Side-chain changes in a nanobody designed against a DUF2267 protein

The target is a DUF2267 domain-containing protein from Candidatus Saccharibacteria.

Target sequence: MFEITDEFLKQAGFGSLPADKKEQMREDVANSVQDKITRKLLLAVGEAKLDEFMKLLDGDDVSAVLNWCANNGVNLTEIVQTSMNETMIELQKLYNDALNMMRG

Starting nanobody, numbered sequentially along the chain: QVQLVESGGGLAKPGGSLRLSCVATGTIFFFSTLGWYRQAPGKDRELVAEITSSGRTNYADSVKGRFTISRDDAKNAVYLQMSDLKSEDTAVYYCNINNSLRPPVSGKSGDYWGQGTRVTVSS

Folding the sequences together gives this model.
């Protein structure tokens, strides 16, 4: 549902990492985004529909998930975009904090 | 950072029982398929059992009726109850988390693996 691109990492300040470090960073960022998406989805789906949603996920059908969200008032696109944006801001702060420590 | 901690392995006699546990930190189990895999010496890693986010289970034929997988999402834990153990169950057992909503990263699987816990079944 989302991709951590080289452009994403570059905008966050991590575009110059060696390939192995870049792939480690990509995985860490994807984990952070996924945790945000998960928390927001839990709130948006709500307790009453959670079992239905989890059974839908068993089918491994992204289109069915998107359709269900649209029909149940869950804006999955916005949840993903917000989670990506929040993670970008956090990474930019981390990068800027590291620069400030070096300039000291 | 994601960390998976397996426990409950050890030495057992044929016909005995063990319960494996795996607890995760740094990630959330919700919307994930959880699994136990094993690797015997000189063999490829194989699926033992898995449980989906909705609770559907799948077992390798060699363990059906003897092993039971379960999950506790509030504790970020997955368990494998092993009964009627046999010598062919001897292996290192690995916990696995595969999030249904997370895409793979750069050709890597989108899943996480524990360090493994050793199970030895011998008379």
């Amino acid at each position: 549902m989302f991709e951590i691109t080289d452009e994403f990492l570059k905008q966050a300040g991590f575009g110059s990492l060696p390939a192995d470090k870049k792939e480690q960073m990509r995985e860490d960022v994807a984990n952070s985004v996924q945790d945000k998406i998960t928390r927001k989805l839990l709130l948006a789906v709500g307790e009453a529909k959670l079992d239905e949603f989890m059974k839908l996920l068993d089918g491994d059908d992204v289109s069915a998930v998107l359709n269900w969200c649209a029909n149940n008032g869950v804006n999955l696109t916005e949840i993903v975009q917000t989670s990506m944006n929040e993670t970008m801001i956090e990474l930019q702060k981390l990068y800027n904090d590291a620069l400030n420590m070096m300039r000291g | 950072q994601v960390q998976l901690v397996e426990s409950g392995g050890g030495l057992a006699k044929p016909g005995g029982s063990l319960r494996l546990s795996c607890v995760a930190t740094g990630t959330i189990f919700f919307f994930s398929t959880l699994g136990w895999y094993r690797q015997a010496p000189g063999k490829d890693r194989e699926l033992v059992a898995e449980i989906t986010s909705s609770g559907r289970t799948n077992y390798a034929d060699s363990v059906k009726g003897r092993f039971t997988i379960s999950r506790d999402d509030a504790k970020n834990a997955v368990y494998l109850q092993m009964s009627d153990l046999k010598s062919e169950d001897t292996a290192v057992y690995y916990c696995n988390i595969n999030n249904s909503l997370r895409p793979p990263v750069s050709g890597k699987s989108g899943d996480y693996w524990g360090q493994g816990t050793r199970v030895t079944v011998s008379s």

All structures and binding outcomes described here are computed predictions, with no experimental measurement behind them.

The first variant, F30->D in CDR1, has lower predicted affinity than the starting design, which remains the template for further mutation. F30 lies against the target's L42 and M54, whereas the aspartate variant cannot be placed reliably. A charged carboxylate is probably a poor partner for these nonpolar helical residues.

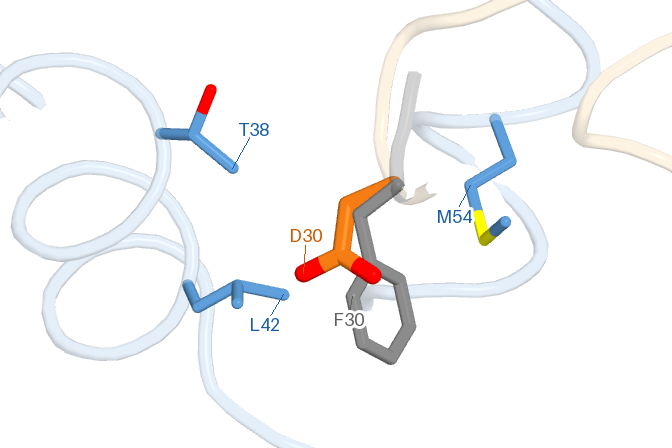
F30->D laid onto the template's pose near target T38, L42 and M54, with the old side chain gray, the new one orange and target residues blue. Dashes in these pictures mark polar contacts in a single prediction; the text follows the consensus of the predictions, so the two can differ.

In CDR3, P103->W is expected to enhance affinity. Proline contacts F2 in the target's N-terminal loop, while tryptophan instead reaches V62 on a target helix. The large indole plausibly covers hydrophobic surface that the compact proline ring cannot, and this variant becomes the template.

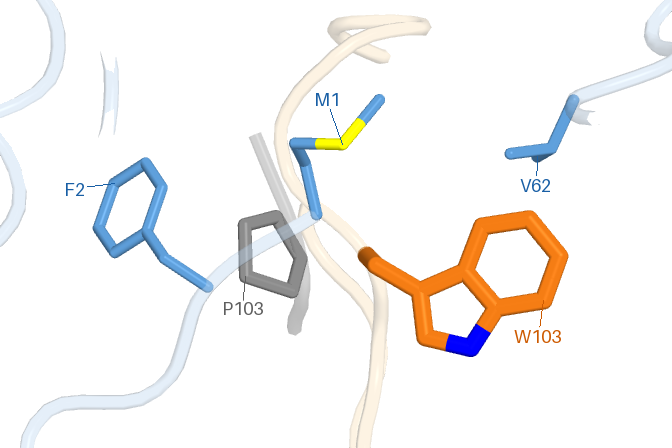
P103->W with target M1, F2 and V62.

The CDR1 mutation I28->R is predicted to be harmful. In the template, isoleucine only grazes the target's D35 and T38. Arginine could in principle pair with that aspartate, but no dependable binding mode emerges, and such light original contacts do not explain the loss.

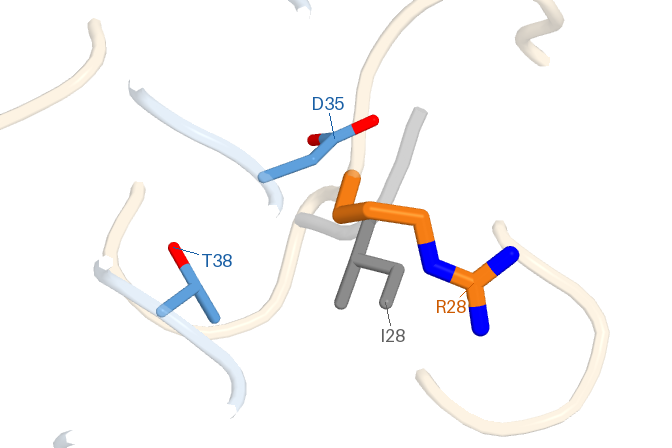
I28->R beside target D35 and T38.

With L101->Y in CDR3, predicted affinity is far lower. Leucine rests against target L57, and the tyrosine variant has no well-defined position on the target. A longer, rigid ring ending in a hydroxyl may not fit a site that suits an aliphatic side chain.

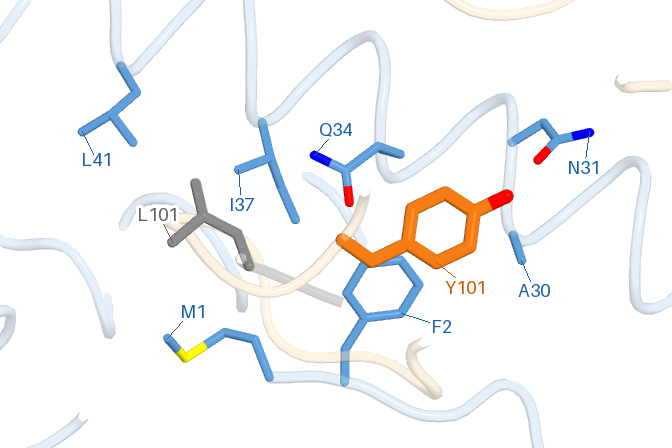
L101->Y laid onto the template's pose among target M1, F2, A30, N31, Q34, I37 and L41.

T52->V, in CDR2, is expected to reduce affinity sharply. Threonine sits against target D58 and hydrogen-bonds to it, but with valine the arrangement of the complex becomes uncertain. Because valine keeps nearly the same shape while exchanging the hydroxyl for a methyl group, the lost hydrogen bond is the likely cause.

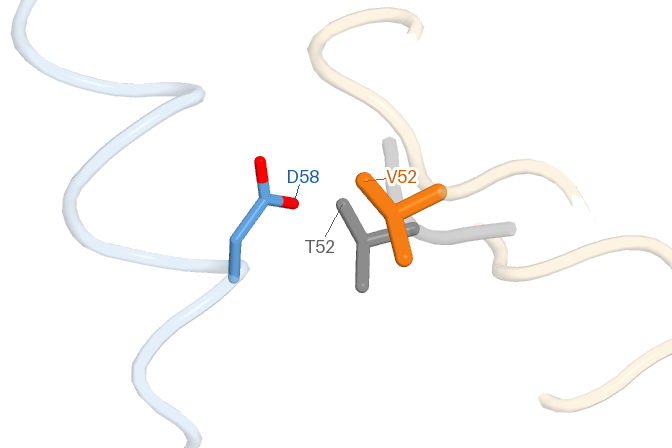
T52->V next to target D58.

The CDR1 variant F31->L is expected to be a much weaker binder. F31 nestles in a largely hydrophobic pocket formed by the target's helical residues T38, L41, L42, L50, F53, M54 and L57. Leucine yields no convincing complex, which suggests that hydrophobicity is insufficient without the volume and flat face of the ring.

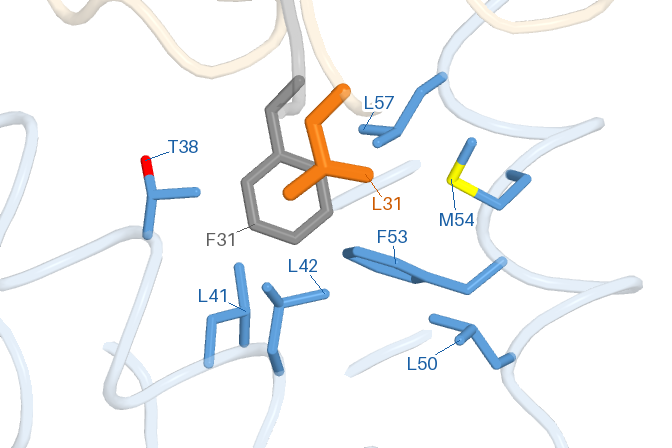
F31->L among target T38, L41, L42, L50, F53, M54 and L57.

At the same position, F31->M gives far lower predicted affinity than the template. Methionine is flexible and often adapts to nonpolar cavities, yet no reliable fit replaces the extensive contacts of phenylalanine. The pocket appears to prefer a rigid aromatic shape.

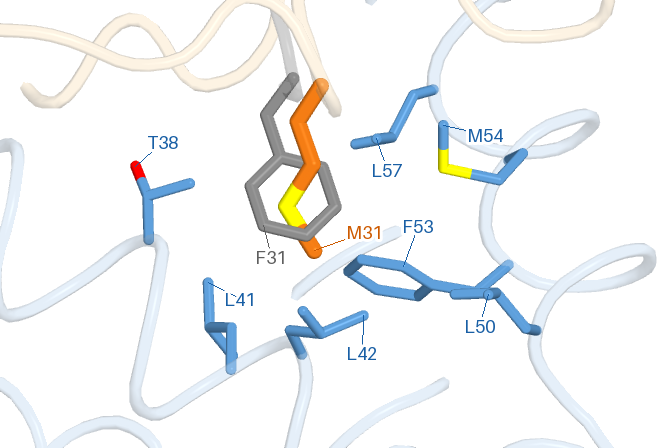
F31->M with target T38, L41, L42, L50, F53, M54 and L57.

F31->Y is predicted to be very harmful. Tyrosine retains the ring that occupies the pocket, but this variant also cannot be positioned with confidence. Its hydroxyl may crowd the site or be buried without a partner, so the pocket seems to select for both shape and nonpolar character. The template keeps F31.

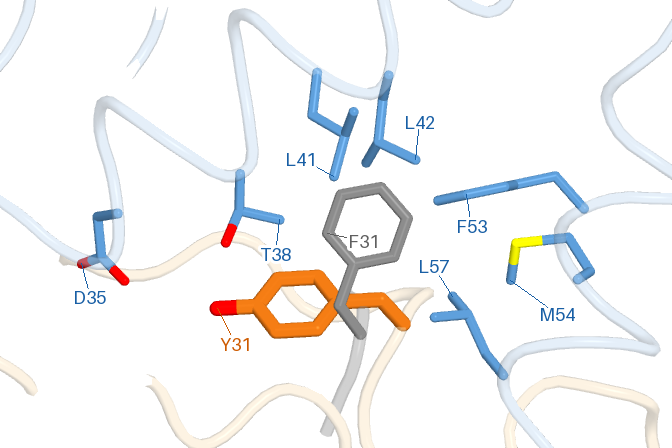
F31->Y near target D35, T38, L41, L42, F53, M54 and L57.

In CDR3, V105->H is predicted to be harmless, leaving affinity about the same. Valine has no consistent target contact in the template, and histidine merely brushes the target's F2 and A30. Neither appears to contribute much in this loop conformation, and the mutation is not carried forward.

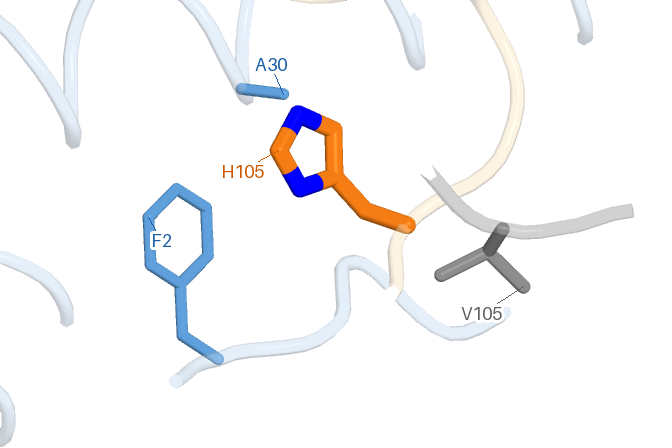
V105->H near target F2 and A30, with the template laid onto the variant's pose.

Predicted affinity is lower for R102->V, also in CDR3. Both arginine and valine make only marginal contact with the target's M1 and Q34, so the contacts do not account for the difference. One possibility is that a short, beta-branched side chain suits the loop less well.

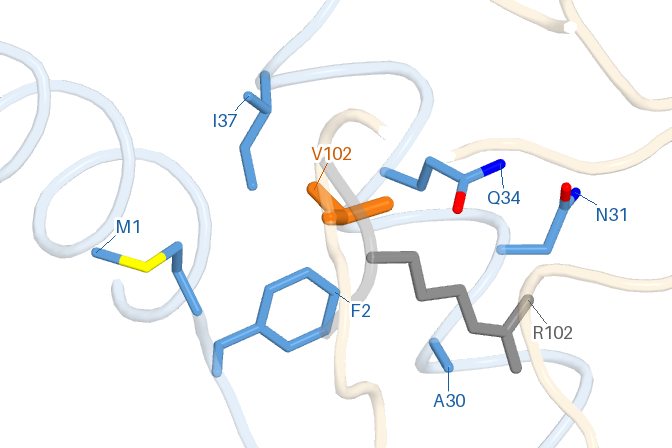
R102->V with target M1, F2, A30, N31, Q34 and I37.

The nearby mutation S100->G is expected to reduce affinity greatly. Serine only skims target L57, yet the glycine variant lacks a trustworthy bound arrangement. So slight a contact hardly explains so large an effect, and the extra backbone freedom of glycine may instead loosen CDR3.

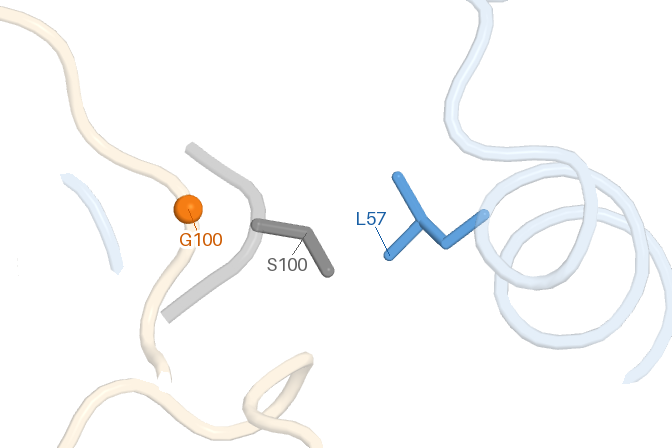
S100->G laid onto the template's pose beside target L57.

Y112->D, at the end of CDR3, is expected to give a weaker binder. Tyrosine lies against target N31 and hydrogen-bonds to it, whereas aspartate makes no persistent target contact, probably because it is too short. The binder's I28 gains a contact with target D35, but this does not offset the loss.

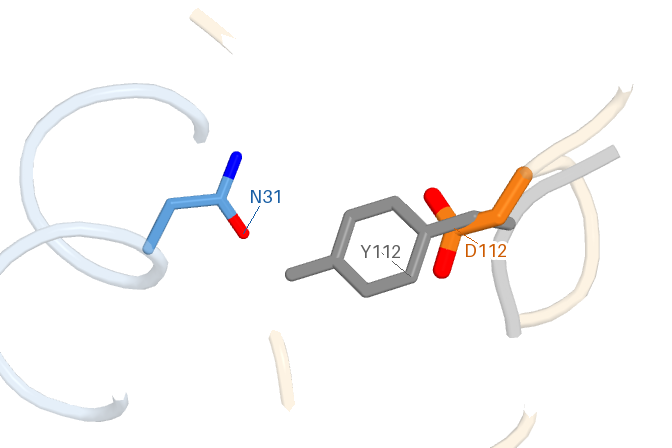
Y112->D beside target N31.

R102->L leaves predicted affinity essentially unchanged. In place of arginine's glancing contacts with target M1 and Q34, leucine settles against target L57. The binder's L101 also gains contact with target V62, and its W103 with target Q34. Taken with the valine result, this suggests that side-chain length or branching matters more here than positive charge. The added contacts bring no clear benefit, and the template retains R102.

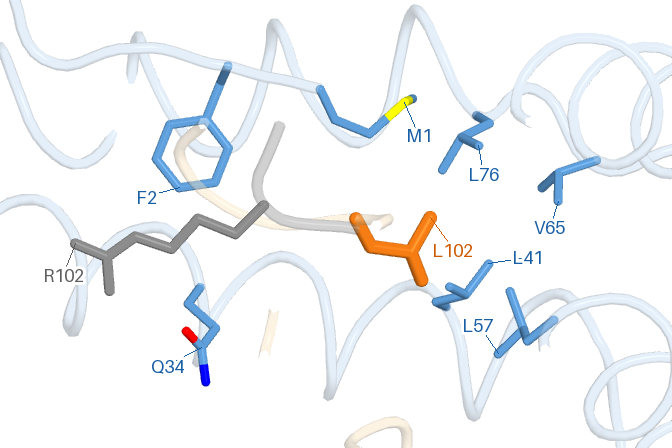
R102->L among target M1, F2, Q34, L41, L57, V65 and L76.

For the CDR2 variant R56->H, predicted affinity is far lower. Arginine makes only light contact with target D58, and the histidine variant has no dependable placement. Shorter and mostly uncharged, histidine may forfeit an electrostatic attraction to D58 that the light contact understates.

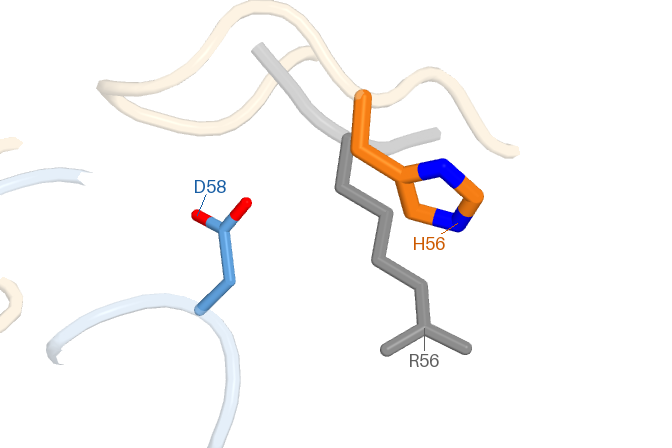
R56->H next to target D58.

S54->I, in the same loop, is predicted to be strongly harmful. Serine fits against the target's M54 and K55 and hydrogen-bonds to its D58, while isoleucine leaves the binding mode unresolved. Loss of the hydroxyl, added bulk or both could be responsible.

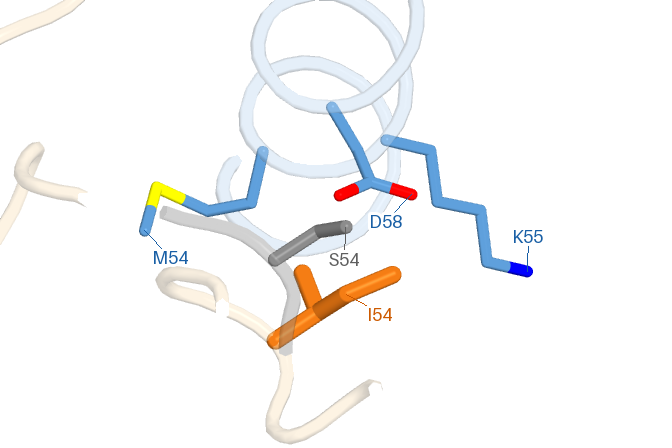
S54->I with target M54, K55 and D58.

In CDR3, P104->L is expected to enhance affinity greatly. Proline has no stable target contact, whereas leucine meets the target's I37 and L76 and forms a main-chain hydrogen bond with the backbone of its F2. The binder's S100 also comes to rest against target L57. Leucine supplies both a backbone NH, which proline lacks, and a projecting hydrophobic side chain, and both may help anchor the loop. This variant becomes the template.

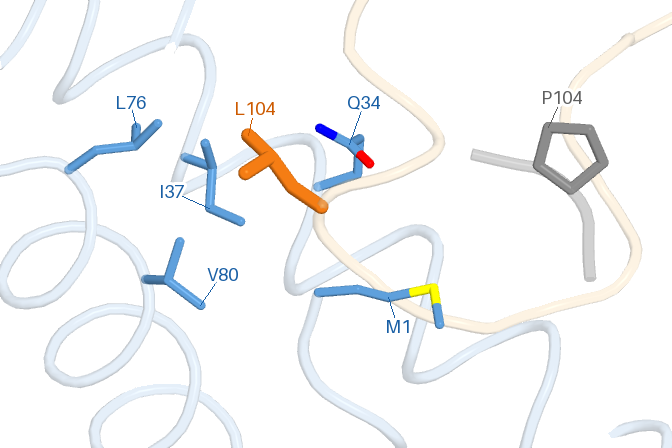
P104->L near target M1, Q34, I37, L76 and V80, with the previous template laid onto the variant's pose.

The best design overall is P103->W + P104->L. Its predicted affinity is far higher than that of the starting nanobody, although its interface is modelled with only moderate confidence.

Final sequence: QVQLVESGGGLAKPGGSLRLSCVATGTIFFFSTLGWYRQAPGKDRELVAEITSSGRTNYADSVKGRFTISRDDAKNAVYLQMSDLKSEDTAVYYCNINNSLRWLVSGKSGDYWGQGTRVTVSS

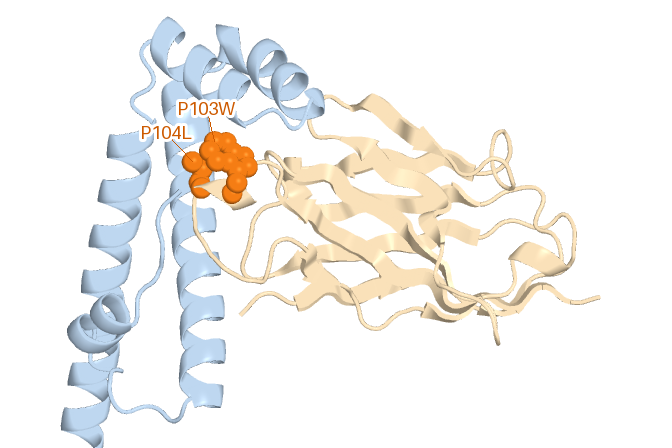
The whole final complex, with the target pale blue, the binder pale orange and the side chains from P103->W + P104->L as orange spheres.

Against this target, the predictions favor a binder with hydrophobic anchors in CDR1 and CDR3 and a polar cluster in CDR2. Position 31 calls for phenylalanine in the pocket around the target's L41, F53 and L57, supported by nonpolar F30 and I28. In CDR2, the preferred arrangement surrounds target D58 with the small hydroxyl side chains of T52 and S54 and the positive charge of R56, which forms a salt bridge to it in the final model.

In CDR3, the predictions favor tryptophan at 103, against target V62, V65 and L66, and leucine at 104, with its backbone bonded to target F2. S100 and L101 are best kept beside target L57, and Y112 beside target N31. Position 102 tolerates leucine and position 105 histidine, but both were examined before P104->L, and V105 contacts target I4, A30 and V33 in the final model. The changes to avoid are charged residues at 28, 30 or 112, even conservative replacements of F31, loss of any partner of target D58, glycine at 100, tyrosine at 101 and valine at 102.